Designing a nanobody against a fungal Arf-GAP domain-containing protein

The target, an Arf-GAP domain-containing protein from fungi: MSINKIATERNQRTLLELVAQPGNDVCADCKSRNPRWASYSLGIFICMNCASIHRKMGTHISKVKSLTMDTWSKEQVEVMKSTGNVKSNAHFNPDETKHPPPTNMIDQERDSDLEKFIRLAYTPRSQIPV

The starting nanobody, numbered sequentially along its chain: QVQLQQSGGGLVQAGGSLRLSCAASGRSFRFGYAGWFRQAPGKEREFVGGINLVGGSTTYADSVRGRFTISRDDAKATVYLQMNSLKPEDTAVYYCATRQLLERSRDPSGYSIWGQGTQVTVSS

Computed backbone of the complex, before any changes:
């Protein structure tokens, strides 16, 4: 077994252990269960639908991979180990009661609302309230 | 617009200590990573260290490891660089910078917002 194959299998096992932990086992954005994707640039585990939205926004906002179908580097795994949904949500969206995620993402208009939510959570604001 | 305001530099004798501050405008520190860089006269800007602003993990250049410590105060939206056991070769303008993504970068081009710079001078 090659060194690259051993490292790839170890990295995948680590990610699957991380995503099973409480807080990581629901999508960071829409809260649907059993996320199988992640944004390693934001430190979150997300569902396929939210991952698709993250991809549309561009890599300057979010970089996403499948936990099982993509190859993860050691550095990318270490980001996920040191962060996770609870810490990342607290950092980027500290008051979910005032900025709640949209919960119904079955058509284009709801995808647009979720995209707006995601952009508000993960991009710097250009203006400070007076 | 988010701005980074630096403070805390100055003149210190070798072996001394200084603490640099880098405060973000506004109430939240929504960037993924903060880095400290320095530039001595006639040299390129070099990475000193940085901090993952979500998880809190830190990274340091070999030349400062064990002497410099990066910390943060989320309530003040401020990142600190504590510099101990200072040497004359630490003399430089020190810059803080932020990037949106959590991935660290040792390359200045990976950072989008920069502080104004703070002079640190270490006399022998």

Every structure and binding outcome here is a computational prediction, not a measurement.

1. The first round combines R30T, L53I, L101Q and E103G, and is predicted to be unfavorable for binding. In the binder's CDR3, Gly103 gives up the glutamate's salt bridge to target Lys63 and its contact with Tyr40. Binder Gln101 hydrogen-bonds to the backbone of target Thr59 but loses the leucine's packing against Ile61 and Lys63. These losses probably matter most, since binder positions 30 and 53 only graze the target. The starting design stays.

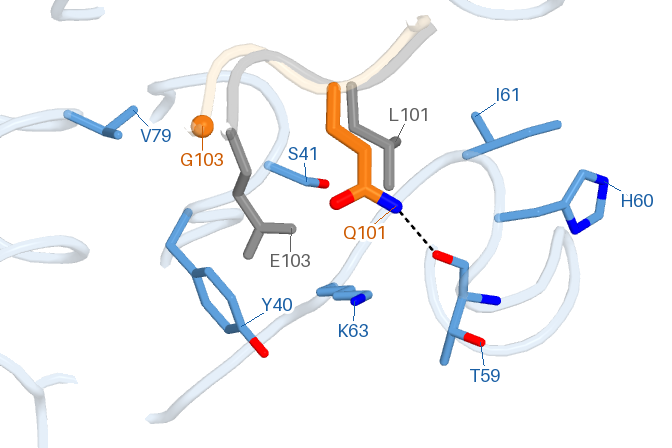
L101Q and E103G near target Tyr40, Ser41, Thr59, Ile61 and Lys63, with old side chains gray, new ones orange and target residues blue. Only one of the repeated predictions is pictured each time, with dashes for its possible hydrogen bonds; the text counts only contacts that most of the models share.

2. Computed for S28T with L53W: tighter binding to the target. In CDR1, Thr28 rests against target Ile128, plausibly through its added methyl group, where serine had no stable contact. In CDR2, Trp53 only brushes target His91, as leucine did. Binder Asn52 gains a hydrogen bond to target Thr83, while binder Val54 and Leu102 shed some packing. Both changes carry forward.

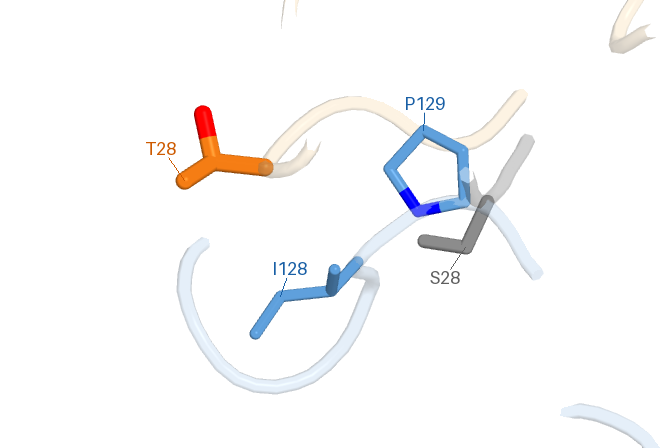
S28T beside target Ile128 and Pro129, with the old binder laid onto the new pose.

3. Predicted affinity for R27N, F31W, G55T and R104N: severely compromised. Binder Thr55 adds packing against target Ser82 and Thr83, but its neighbors Asn52 and Val54 lose their hold on Thr83, suggesting that a side chain here displaces CDR2. Binder Asn104 also drops the arginine's salt bridge to target Glu75. The effects cannot be separated, and nothing is kept.

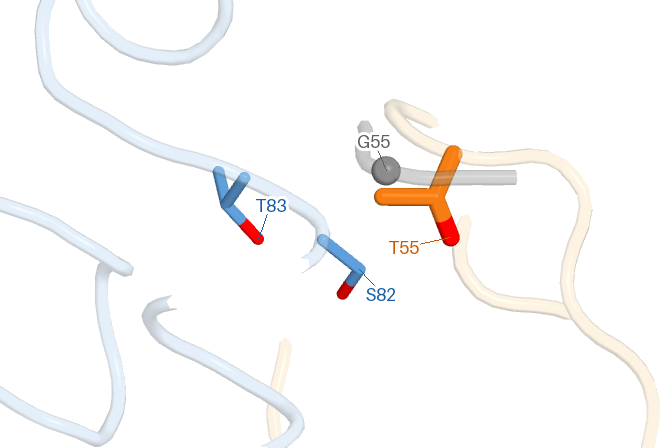
G55T beside target Ser82 and Thr83.

4. What T28Y, F29I, V54Y and L101N produce is much weaker predicted binding. The variant cannot be placed reliably, so its contacts are unknown. In the best design so far, binder Val54 nestles against target Thr83, Lys87 and His91, and binder Leu101 against target Ser41 and Ile61. Tyrosine may be too bulky for the first site and asparagine too polar for the second.

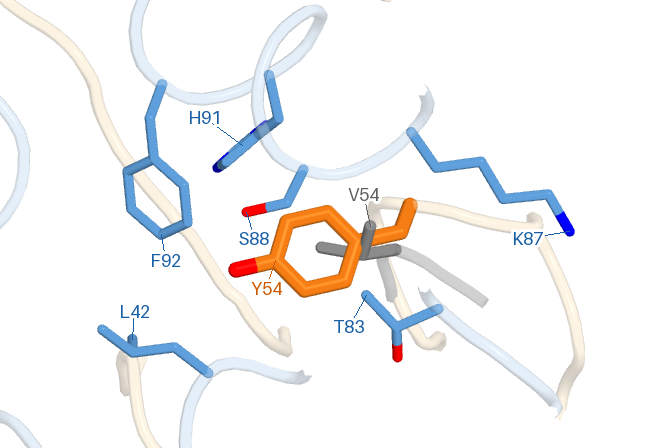
V54Y among target Thr83, Lys87, Ser88, His91 and Phe92.

5. In this model, G26S, F29S, L101W and L102D appear to leave the binder far worse at binding, with no dependable pose. Binder Leu102 normally pairs its backbone with that of target Ser41 and lies against Leu42 and Thr83. Burying a charged aspartate there would probably be costly, although the other changes may contribute.

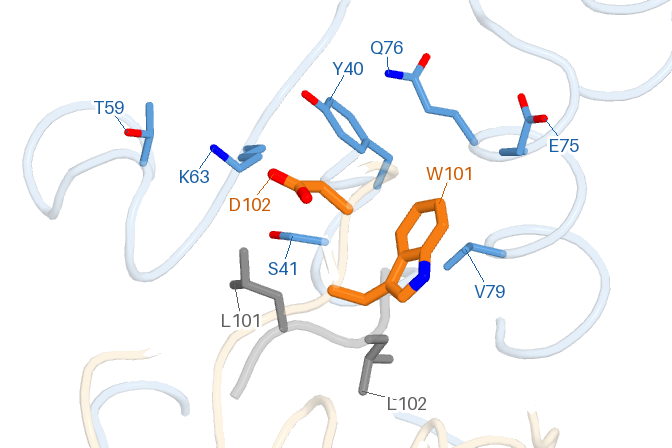
L101W and L102D near target Tyr40, Ser41, Lys63 and Val79.

6. The R30W and Q100R variant is expected to bind about as well as the best design so far. Binder Trp30 trades the arginine's hydrogen bond and packing at target His91 for contact with Pro124. Binder Arg100 keeps the glutamine's contacts with target Tyr122 and Pro124, and also reaches the Ile61 backbone. Gains and losses may cancel, and the pair is set aside.

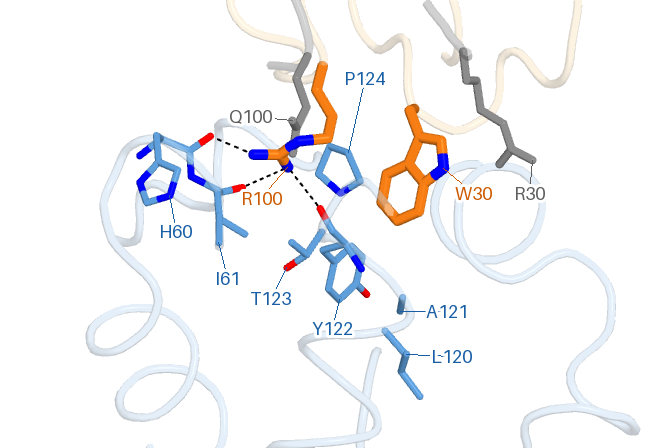
Q100R and R30W near target Ile61, Tyr122 and Pro124.

7. R30N with R104Y is predicted to be neutral for binding. Binder position 30 shifts its contact from target His91 to Phe92. Binder Tyr104 still leans on target Glu75 but, being uncharged, cannot form the arginine's salt bridge, which suggests that this bridge is dispensable. Neither change is kept.

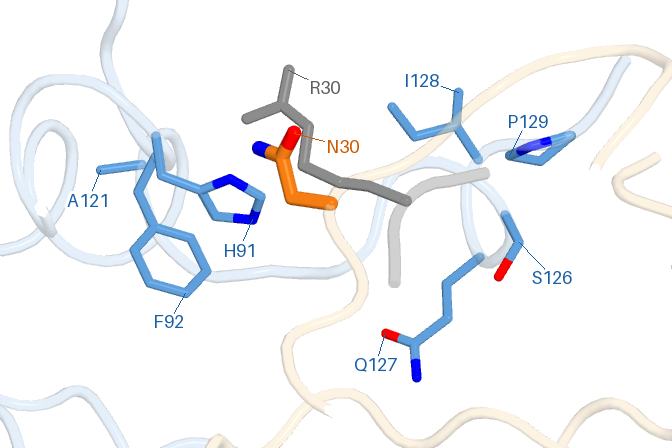
R30N near target His91, Phe92, Gln127 and Ile128.

8. Computed for N52Q with W53L: weaker binding. The longer amide of binder Gln52 hydrogen-bonds to target Ser82 instead of Thr83, while the restored Leu53 makes a backbone hydrogen bond to target His91. Binder Arg30 also comes close to target Arg125, although a similar pairing of like charges, binder Arg99 with target Lys63, disappears. Losing the bond to Thr83 is one plausible cause.

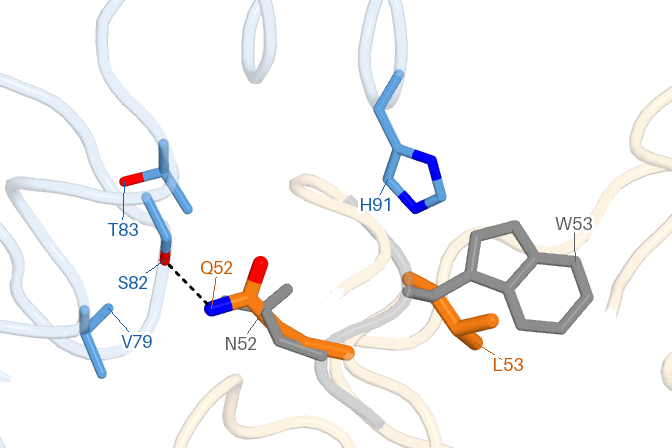
N52Q and W53L beside target Val79, Ser82, Thr83 and His91.

9. Predicted affinity for N52D with V54F: greatly reduced. No trustworthy pose emerges. Aspartate removes the side-chain hydrogen-bond donor of binder Asn52, and phenylalanine puts a large ring where valine fitted against target Thr83, Lys87 and His91. Either could unseat CDR2 from this helical surface.

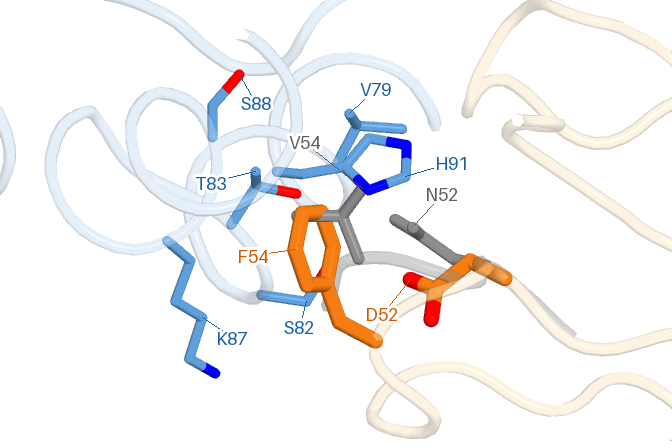
V54F and N52D near target Ser82, Thr83, Lys87 and His91.

10. What R27Y, F29H, F31Q and L102Y produce is far weaker modelled binding, again without a reliable placement. The three CDR1 residues made only glancing contacts, whereas binder Leu102 sat against target Ser41, Leu42 and Thr83. A poor fit for tyrosine there is a reasonable suspicion, though replacing two phenylalanines could also reshape CDR1.

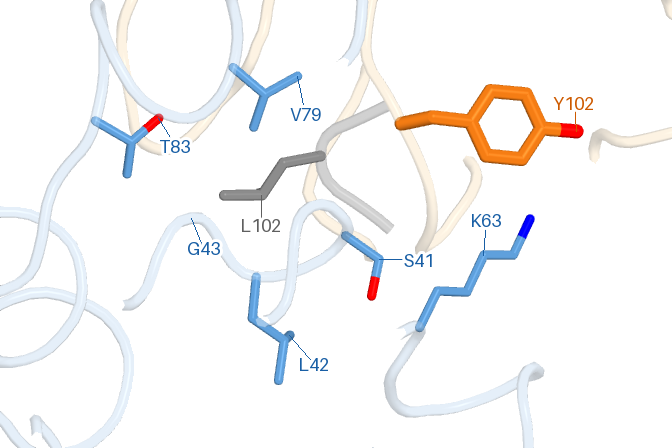
L102Y near target Ser41, Leu42, Val79 and Thr83, with the variant laid onto the earlier design's pose.

11. In this model, F29S, R30W, W53Y and Q100R appear to leave the binder better at binding. Binder Trp30 moves from target His91 to Pro124, a favorable ring-against-ring pairing, while binder Ser29 makes a backbone hydrogen bond to His91. Binder Arg100 keeps its position's bond to the target Tyr122 backbone and adds packing against Phe92. Binder Tyr53 has no lasting contact. Since R30W and Q100R were neutral in round 6, the gain seems to need F29S, W53Y or both, for reasons the contacts leave unclear. All four carry forward.

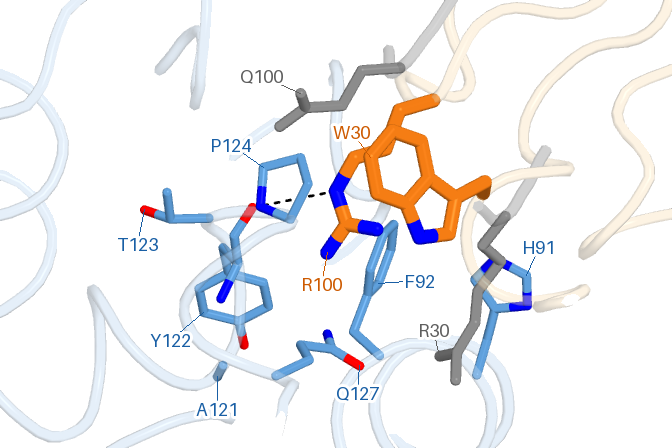
Q100R and R30W among target His91, Phe92, Tyr122 and Pro124.

12. The variant with V54S, G55M, S57A and R100F is expected to bind much worse than the new best design so far. Its pose is uncertain, so only the old contacts offer clues. Serine offers less nonpolar surface than binder Val54, methionine may crowd the loop, and alanine alters the residue touching target Glu78. Phenylalanine's side chain cannot replace binder Arg100's hydrogen bond to target Tyr122.

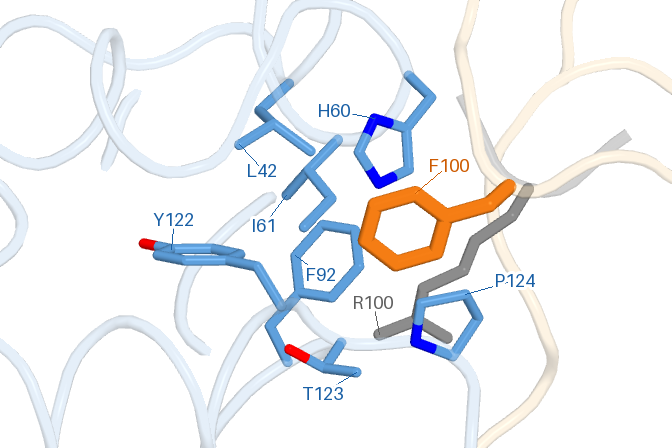
R100F near target Ile61, Phe92, Tyr122 and Pro124.

13. V54Y with R100L is predicted to be strongly unfavorable for binding. As in rounds 4 and 9, an aromatic ring at binder position 54 accompanies an unresolved pose. Binder Leu100 also lacks a side-chain donor for the backbone of target Tyr122, so either change could be responsible.

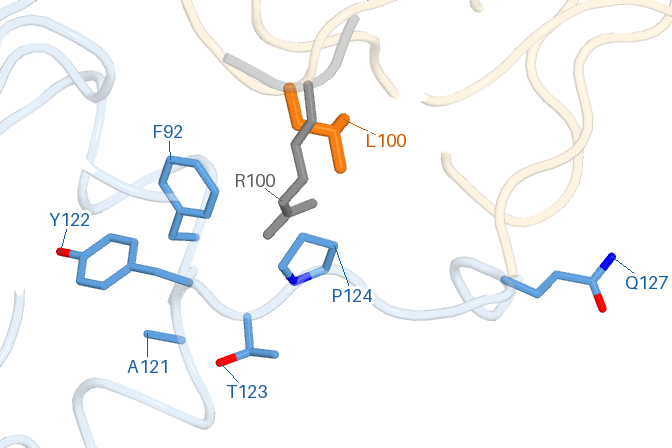
R100L beside target Phe92, Tyr122 and Pro124.

14. Computed for N52R with L101R: weaker binding. Binder Arg52 touches target Val79 but loses the asparagine's hydrogen bonds to Ser82 and Thr83. Binder Arg101 keeps contact with target Ser41 and reaches His60 and the Thr59 backbone. However, binder Glu103 loses its salt bridge to target Lys63, perhaps disturbed by the new positive charge. New contacts with target His91 apparently do not compensate, and both changes are dropped.

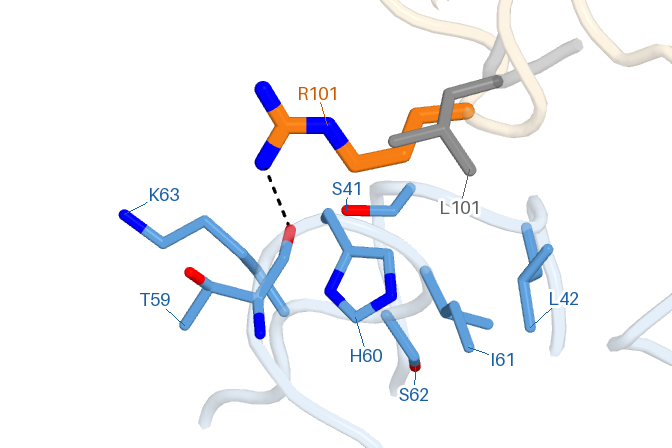
L101R near target Ser41, Thr59, His60 and Lys63.

15. Predicted affinity for E103D with R104N: improved. The shorter binder Asp103 preserves the salt bridge to target Lys63 and lies against Ser41 instead of Tyr40. Binder Asn104 only skims target Glu75, again suggesting that the arginine's salt bridge is expendable. The shorter acid may fit better, but neither change is tested alone. Both are kept.

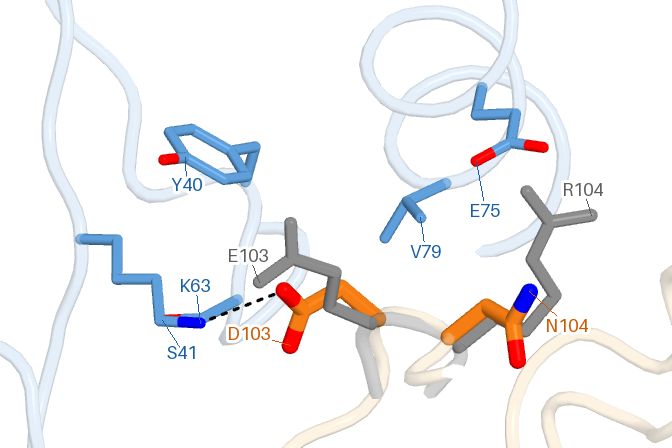
E103D and R104N near target Tyr40, Ser41, Lys63 and Glu75.

The best design overall comes from round 15 and is predicted to bind far better than the start. It carries S28T, F29S, R30W, L53Y, Q100R, E103D and R104N: QVQLQQSGGGLVQAGGSLRLSCAASGRTSWFGYAGWFRQAPGKEREFVGGINYVGGSTTYADSVRGRFTISRDDAKATVYLQMNSLKPEDTAVYYCATRRLLDNSRDPSGYSIWGQGTQVTVSS

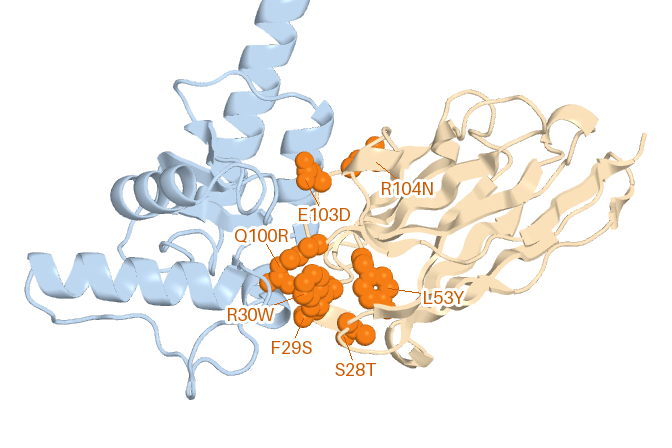
The final complex, with the target pale blue, the binder pale orange and side chains that differ from the start as orange spheres.

The predictions favor a CDR3 anchored on the loop around target Ser41. They prefer leucines at binder positions 101 and 102, with Leu102 pairing backbones with Ser41 and packing against target Leu42, Thr83 and Phe92. An acid at binder position 103 complements target Lys63, and binder Arg106 supplies a salt bridge to target Glu75. Binder position 100 suits a long hydrogen-bond donor, arginine or glutamine, that reaches the backbone of target Tyr122.

Along the target's helices, the predictions favor compact side chains: binder Asn52 bonding to target Ser82 and Thr83, binder Ser57 to target Ser82, and binder Val54 resting against target Lys87 and His91. In CDR1, the Ser29 backbone holds target His91 while Trp30 covers target Pro124.

Because every round combines changes, the warnings are inferences. The predictions argue against aromatic rings at binder position 54, side chains at 55, purely hydrophobic residues at 100, losing the acid at 103, and replacing Asn52, Leu101 or Leu102.